Designing a minibinder against a LuxR family transcriptional regulator from Chloroflexota

Target sequence: MTLLRRLIETLLQKKDAVEESRVFLQDEELIAVIKDVARQQKRAEEDIVADFTKVGLNQFLTQNELEERWSSLSRREQQVAALICLGYRNYEIAEILVIAPETVKTHLQSIFNKFNLRSSKELRLALKNWDFREWWDHNRQE

Starting binder sequence: SSELEERLRRLVRRIDEEAGSQLERVLEIAEKAGAPADEVERILRSLHNAVEEAVRGGESDQSILALIFFYRMILIELIERLRRRNS

Computed backbone of the complex, before any changes:
């Protein structure tokens, strides 16, 4: 069991999120944010803390899963996926990587299978938060 | 609201400015505790990266705030766990 899993389990088992927030909330800006959200939503601050914990965890786990699926791609598949997310069409990808258009199609099918997705549009949406311009600049050479 | 957006921007900027020094501080605590420093570093970088990606991708303000809150809570629990290990 990894350290991160144990930290998450400990955090989820704590019943006094308000007390943990007080220790954490020597951060005046975060305290003010929680109070502002609670006031806007007409909810108790304890409920906002609980919601932020669950939403934050789910969002973090989703991004971690995407990183794992990305790591399962071959280098060539990562190059194809990055160019898809940068907005290139299949024939442009074939030209950039100097490979056959049919090879691009084969890579795309593998990428979709590994991500459990159906299309390039879904791939771009799933990875919308990633900076592929930066990735490409560091990884464009084979 | 405009006030909430402004507070979020300040929080994000502060987290980015503090990330390096926070990492160094926690790694020193981990080393003194005999904890696996590489795993501690991966956790902290992964948490900070999640915030950066959410901001870059234009996630909603409340979604980014929830990630910031989660990051802070894990950081606190990690430090407490490392200090107990060292005692």
């Amino acid at each position: 069991m990894t350290l991160l899993r144990r930290l998450i389990e400990t955090l989820l088992q704590k019943k006094d999120a308000v007390e943990e927030s007080r220790v954490f909330l020597q951060d005046e800006e975060l305290i003010a944010v929680i109070k502002d959200v609670a006031r806007q939503q007409k909810r108790a601050e304890e409920d906002i803390v609980a919601d932020f914990t669950k939403v934050g965890l789910n969002q973090f786990l989703t991004q971690n899963e995407l990183e794992e699926r990305w790591s399962s791609l071959s280098r060539r598949e990562q190059q194809v996926a990055a160019l898809i997310c940068l907005g290139y069409r299949n024939y442009e990808i074939a030209e950039i990587l100097v490979i056959a258009p049919e090879t691009v199609k084969t890579h795309l099918q593998s990428i979709f299978n590994k991500f459990n997705l159906r299309s390039s549009k879904e791939l771009r949406l799933a990875l919308k938060n990633w900076d592929f311009r930066e990735w490409w600049d560091h990884n464009r050479q084979e | 609201s405009s006030e909430l957006e402004e507070r979020l921007r300040r929080l994000v900027r502060r987290i980015d400015e503090e990330a390096g020094s926070q990492l160094e501080r926690v790694l020193e605590i981990a080393e003194k505790a005999g904890a696996p420093a590489d795993e501690v570093e991966r956790i902290l970088r992964s948490l900070h990266n999640a915030v950066e990606e959410a901001v870059r991708g234009g996630e909603s303000d409340q979604s980014i705030l929830a990630l910031i809150f989660f990051y802070r809570m894990i950081l606190i629990e990690l430090i407490e766990r490392l200090r107990r290990r060292n005692s």

All structures and changes in binding described here are a computer model's predictions, not measurements.

1. What follows from I to M at position 74 and I to A at position 76, both in the binder's third helix? Prediction: Computed binding goes up, and this design becomes the parent sequence. M74 keeps isoleucine's contacts with target L7 and L11 but leaves I8, while the smaller A76 still meets target F24. Flexible methionine may fit this nonpolar patch more easily, though neither edit can be credited alone.

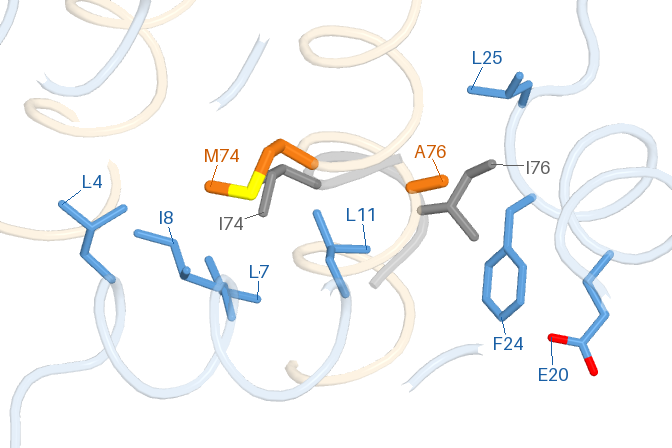
I to M at position 74 and I to A at position 76 near target L7, I8, L11 and F24, with old side chains gray, new ones orange and target residues blue. Here and below, any dashes link polar atoms that lie close in one sampled model; the discussion ignores those that don't recur across predictions.

2. How does A to Q at position 66, in the third helix, fare? Prediction: It scores far below the parent sequence, which is kept. A66 nestles against target F52 and V55, whereas the glutamine design has no reliable binding arrangement. A long polar side chain probably cannot fit this close, nonpolar site.

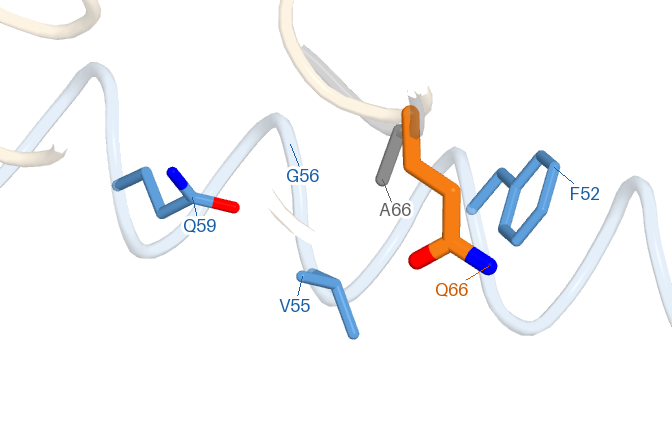
A to Q at position 66, laid onto the parent's pose, near target F52 and V55.

3. What about L to S at neighboring position 65? Prediction: Computed binding goes down sharply, and the edit is dropped. L65 rests on target V33 and F52; with serine, the model cannot place the binder with confidence. A small hydroxyl side chain likely leaves that greasy surface uncovered.

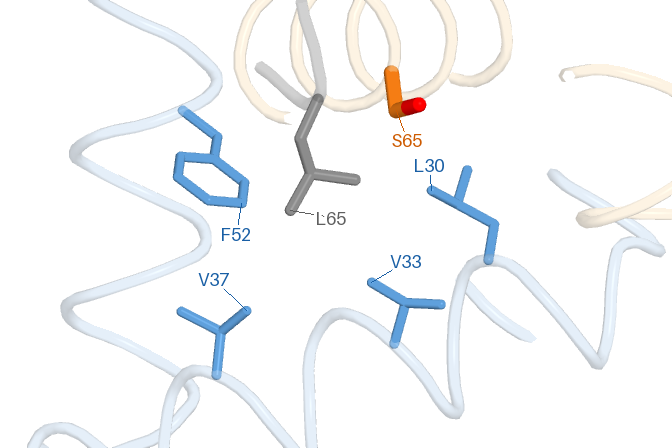
L to S at position 65, laid onto the parent's pose, near target V33 and F52.

4. What does E to R at position 53, in the second helix, do? Prediction: The design scores above the parent sequence and replaces it. E53 sat near target E67, a like charge. R53 forms a salt bridge there and still lies against target N129 and W130, so turning repulsion into attraction plausibly explains the gain. Binder R56 also picks up a salt bridge to target D131.

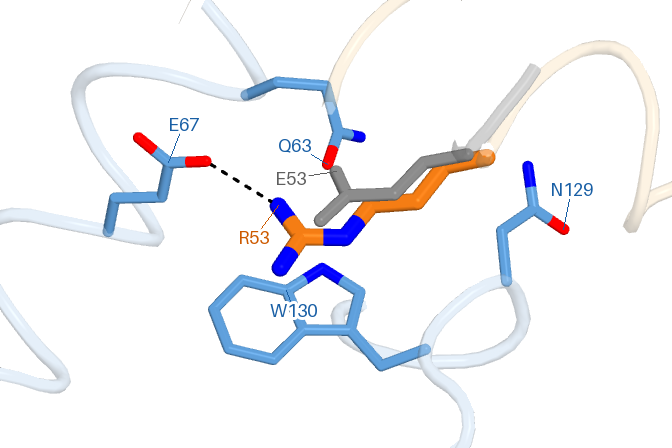
E to R at position 53 near target E67, N129 and W130.

5. What happens with L to E at position 4, in the first helix, and F to Y at position 70, in the third? Prediction: Computed binding goes down steeply, so neither edit is kept. L4 touched target V37, and F70 sat among target L11, G56, L57 and F60. The new design has no dependable pose. Both edits bring polar groups to nonpolar surfaces, and either could be responsible.

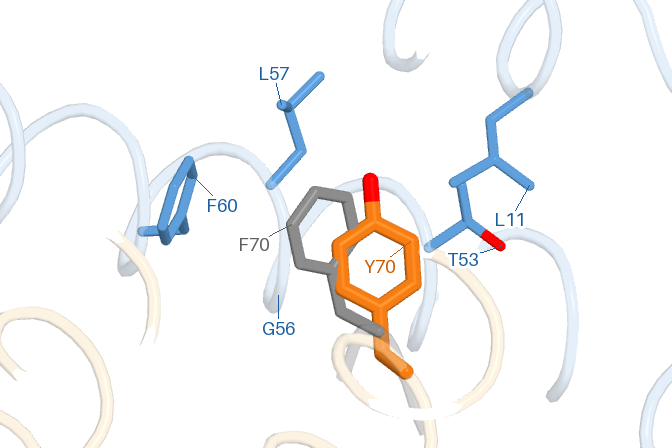
F to Y at position 70, laid onto the parent's pose, near target L11, G56, L57 and F60.

6. How do E to D at position 59, in the loop before the third helix, and A to V at position 66 compare? Prediction: The pair scores below the parent sequence, which stays. The shorter D59 loses glutamate's hydrogen bond to target N129. V66 still meets target F52 and V55, but its branched side chain may crowd them. The separate effects are unknown.

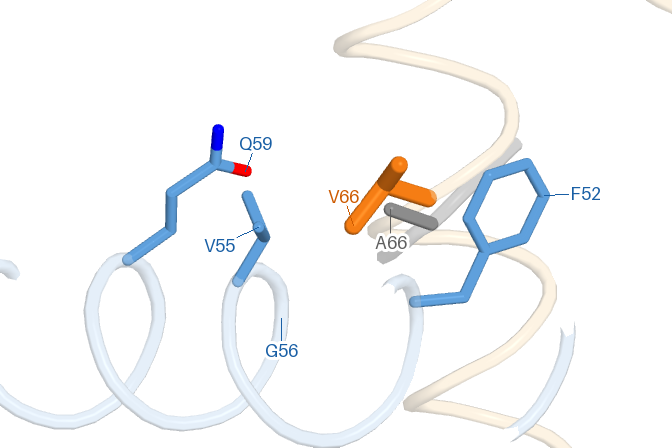
A to V at position 66 near target F52 and V55.

7. What comes of G to E at position 57, in the second helix? Prediction: Computed binding goes down, and glycine is retained. G57 only grazed target N129, while E57 leans on it. However, binder R53 loses its packing against N129, and binder R56 its hold on target D131. The added acid may disturb these neighboring arginines.

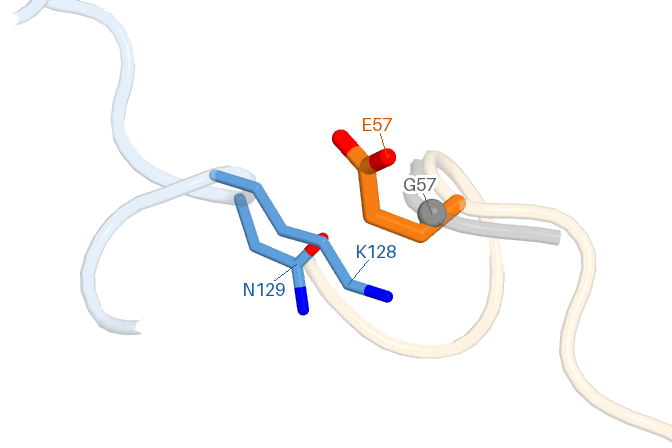
G to E at position 57 near target K128 and N129.

8. What results from N to H at position 49, in the second helix, and M to Y at position 74? Prediction: This design scores well below the parent sequence and is set aside. H49 loses asparagine's hydrogen bond to target E67. Y74 keeps target L7 and L11 but trades I8 for L4, while binder I43 loses target L3 and L7. The bulky ring may displace its neighbors, though the lost hydrogen bond could also matter.

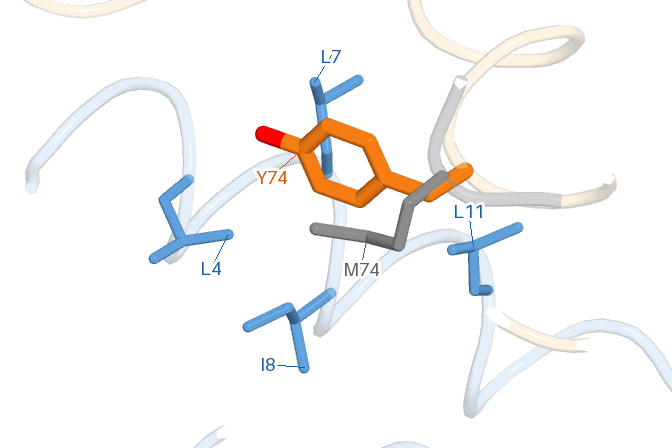
M to Y at position 74 near target L4, L7, I8 and L11.

9. What is the effect of F to D at position 70? Prediction: Computed binding goes down a long way, leaving the parent sequence in place. Phenylalanine covered target L11, G56, L57 and F60, but with aspartate no convincing complex emerges. Burying a charge in this nonpolar pocket is probably costly.

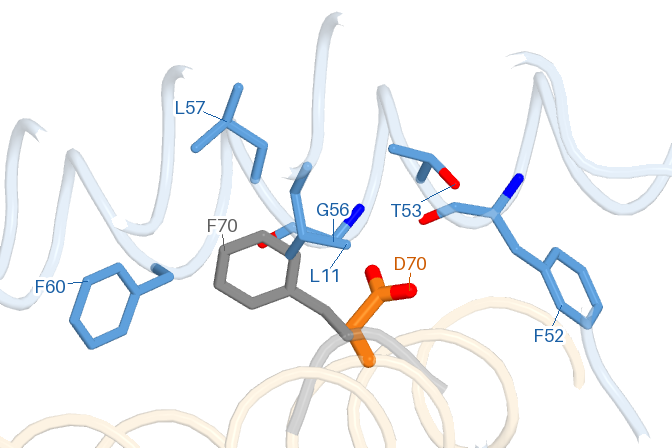
F to D at position 70, laid onto the parent's pose, near target L11, G56, L57 and F60.

10. How do L to V at position 47 and R to Y at position 56, both in the second helix, fare? Prediction: The design scores about level with the parent sequence and is not adopted. V47 touches target F60, as leucine did. Y56 gives up the salt bridge to target D131 but spreads across N129, W130 and D131, so gains and losses may cancel.

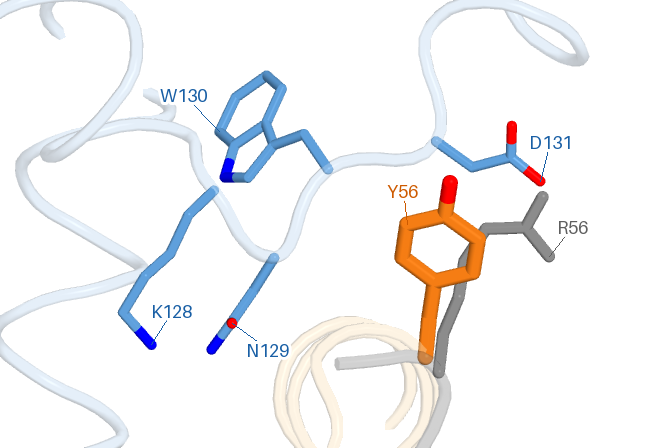
R to Y at position 56 near target N129, W130 and D131.

11. What about S to D at position 63, early in the third helix? Prediction: Computed binding holds steady, and the parent sequence is unchanged. S63 only brushes target Q59, and D63 brushes V55 and Q59. Such light contact probably explains why a charge is tolerated.

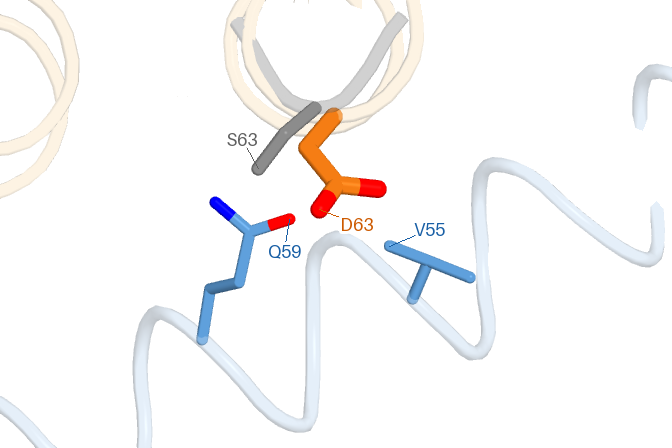
S to D at position 63 near target V55 and Q59.

12. What follows from N to R at position 49 and F to V at position 70? Prediction: Computed binding goes up, making this the new parent sequence. R49 turns a hydrogen bond with target E67 into a salt bridge. V70 keeps target G56 and L57 but releases L11 and F60, and binder M74 now reaches F60. The charge pairing, the repacking or both may help.

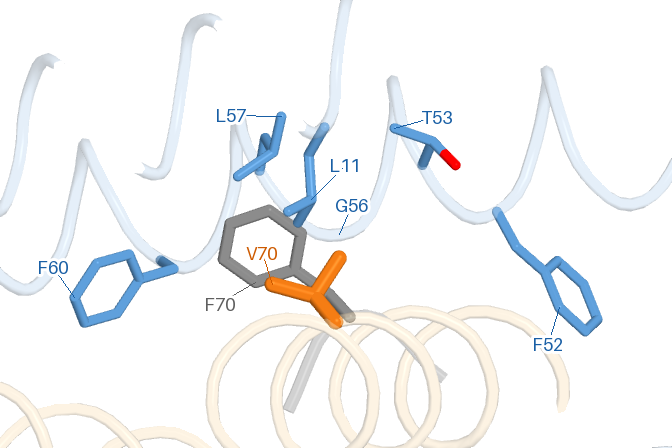
F to V at position 70 near target L11, G56, L57 and F60.

13. What does L to V at position 4 do? Prediction: It scores much the same as the parent sequence, so leucine stays. L4 lay against target V33, whereas the shorter V4 only skims target D36, V37 and Q40. Leucine's contact therefore seems to contribute little.

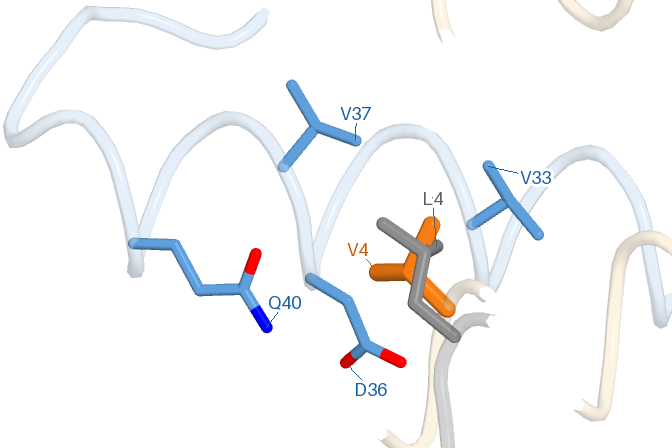
L to V at position 4 near target V33, D36, V37 and Q40.

14. What happens with L to M at position 4 and R to Y at position 10, both in the first helix? Prediction: Computed binding hardly moves, and neither edit is carried forward. M4 preserves the contact with target V33. Y10 still rests on target E29 but cannot form arginine's salt bridge, suggesting that this pairing is dispensable.

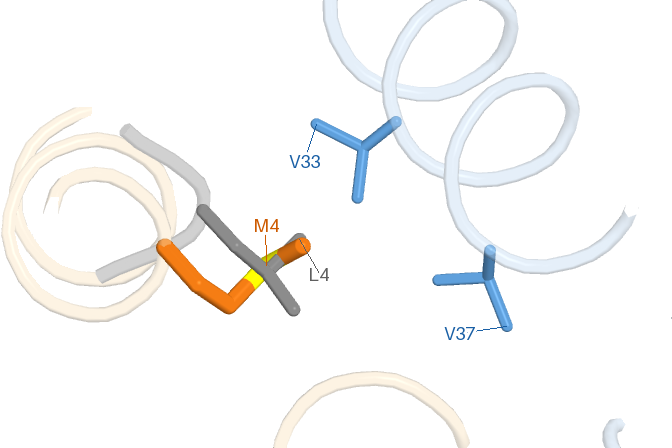
L to M at position 4 near target V33 and V37.

15. How does R to E at position 81, late in the third helix, compare? Prediction: The design scores on a par with the parent sequence, which remains. R81 sat near the like charge of target R6 and hydrogen-bonded to target T10. E81 swaps this for a salt bridge with R6. The lost hydrogen bond may offset the better charge match.

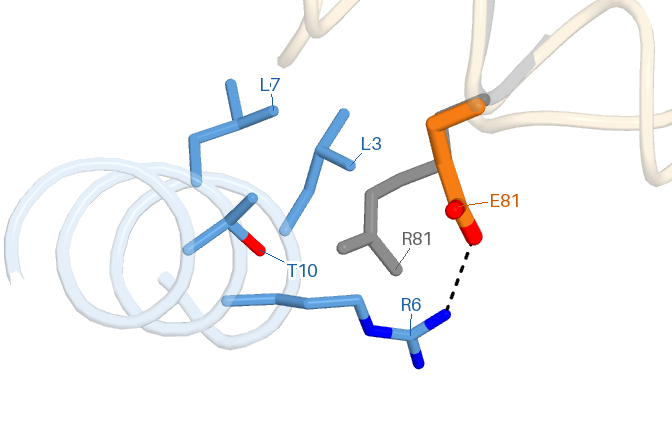
R to E at position 81 near target R6 and T10.

16. What comes of I to M at position 43 and R to S at position 49, both in the second helix? Prediction: Computed binding goes down, and both edits are discarded. M43 keeps target L4 and L7 but loses L3, and the short S49 cannot maintain the salt bridge to target E67. Either loss could account for the decline.

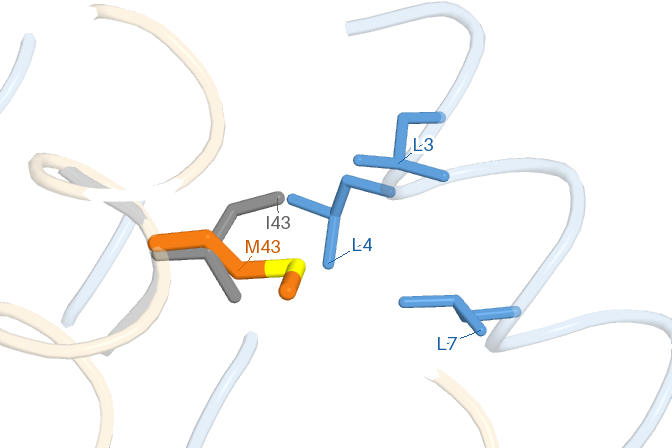
I to M at position 43 near target L3, L4 and L7.

17. What results from L to F at both position 11, in the first helix, and position 47, in the second? Prediction: The design scores below the parent sequence and does not replace it. F11 adds target V33 to leucine's contacts with E29 and L30, and F47 stays on target F60. Meanwhile binder L4 loses target V33, and binder R7 its salt bridge to target E29. Either larger ring may be crowding the interface.

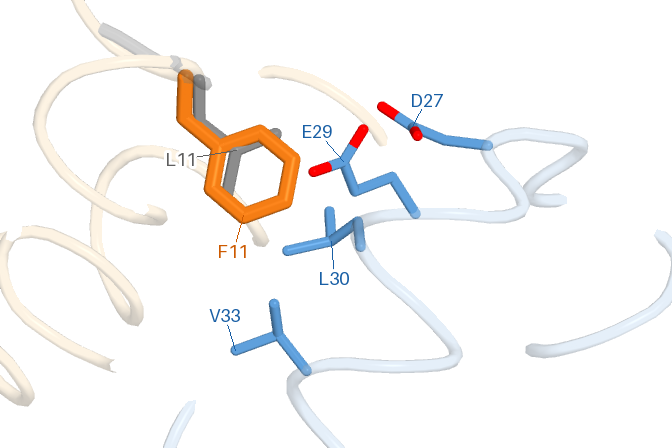
L to F at position 11 near target E29, L30 and V33.

The best design overall is design 12, whose computed binding is far above that of the starting binder. It carries R49, R53, V70, M74 and A76.

Final binder sequence: SSELEERLRRLVRRIDEEAGSQLERVLEIAEKAGAPADEVERILRSLHRAVERAVRGGESDQSILALIFVYRMMLAELIERLRRRNS

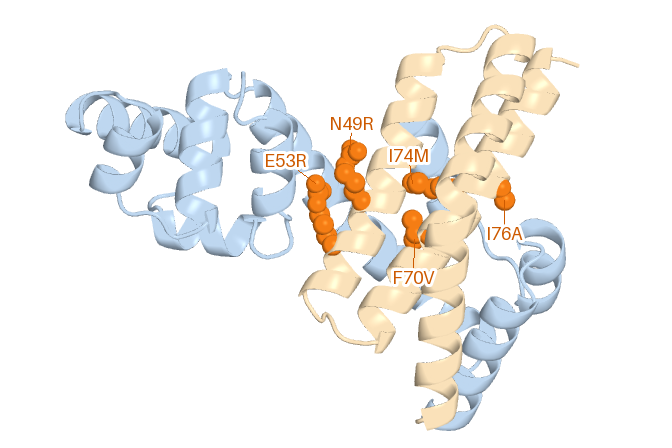
The whole final complex, with the target pale blue, the binder pale orange and side chains that differ from the start as orange spheres.

The predictions favor a nonpolar face on the binder's third helix: leucine at position 65 against target V33 and F52, small alanine at 66 against target F52 and V55, and valine or phenylalanine at 70 against target G56 and L57. Binder L67 and F69 extend this face, and M74 and A76, introduced together, suit target L11 and F24.

On the second helix, the predictions favor positive charge facing target E67, most clearly arginine at position 53 and probably at 49. Binder I43 and L47 supply nonpolar contacts, while arginines on the first helix pair with target D27, E29 and D36. Positions 10, 56, 63 and 81 appear more forgiving, and position 4 accepts valine or methionine.

The clearest things to avoid, by these predictions, are polar or charged side chains at binder positions 65, 66 and 70, and glutamate at 53 or 57. Added aromatic bulk at 11, 47 or 74 is also suspect, though it appears only in paired edits.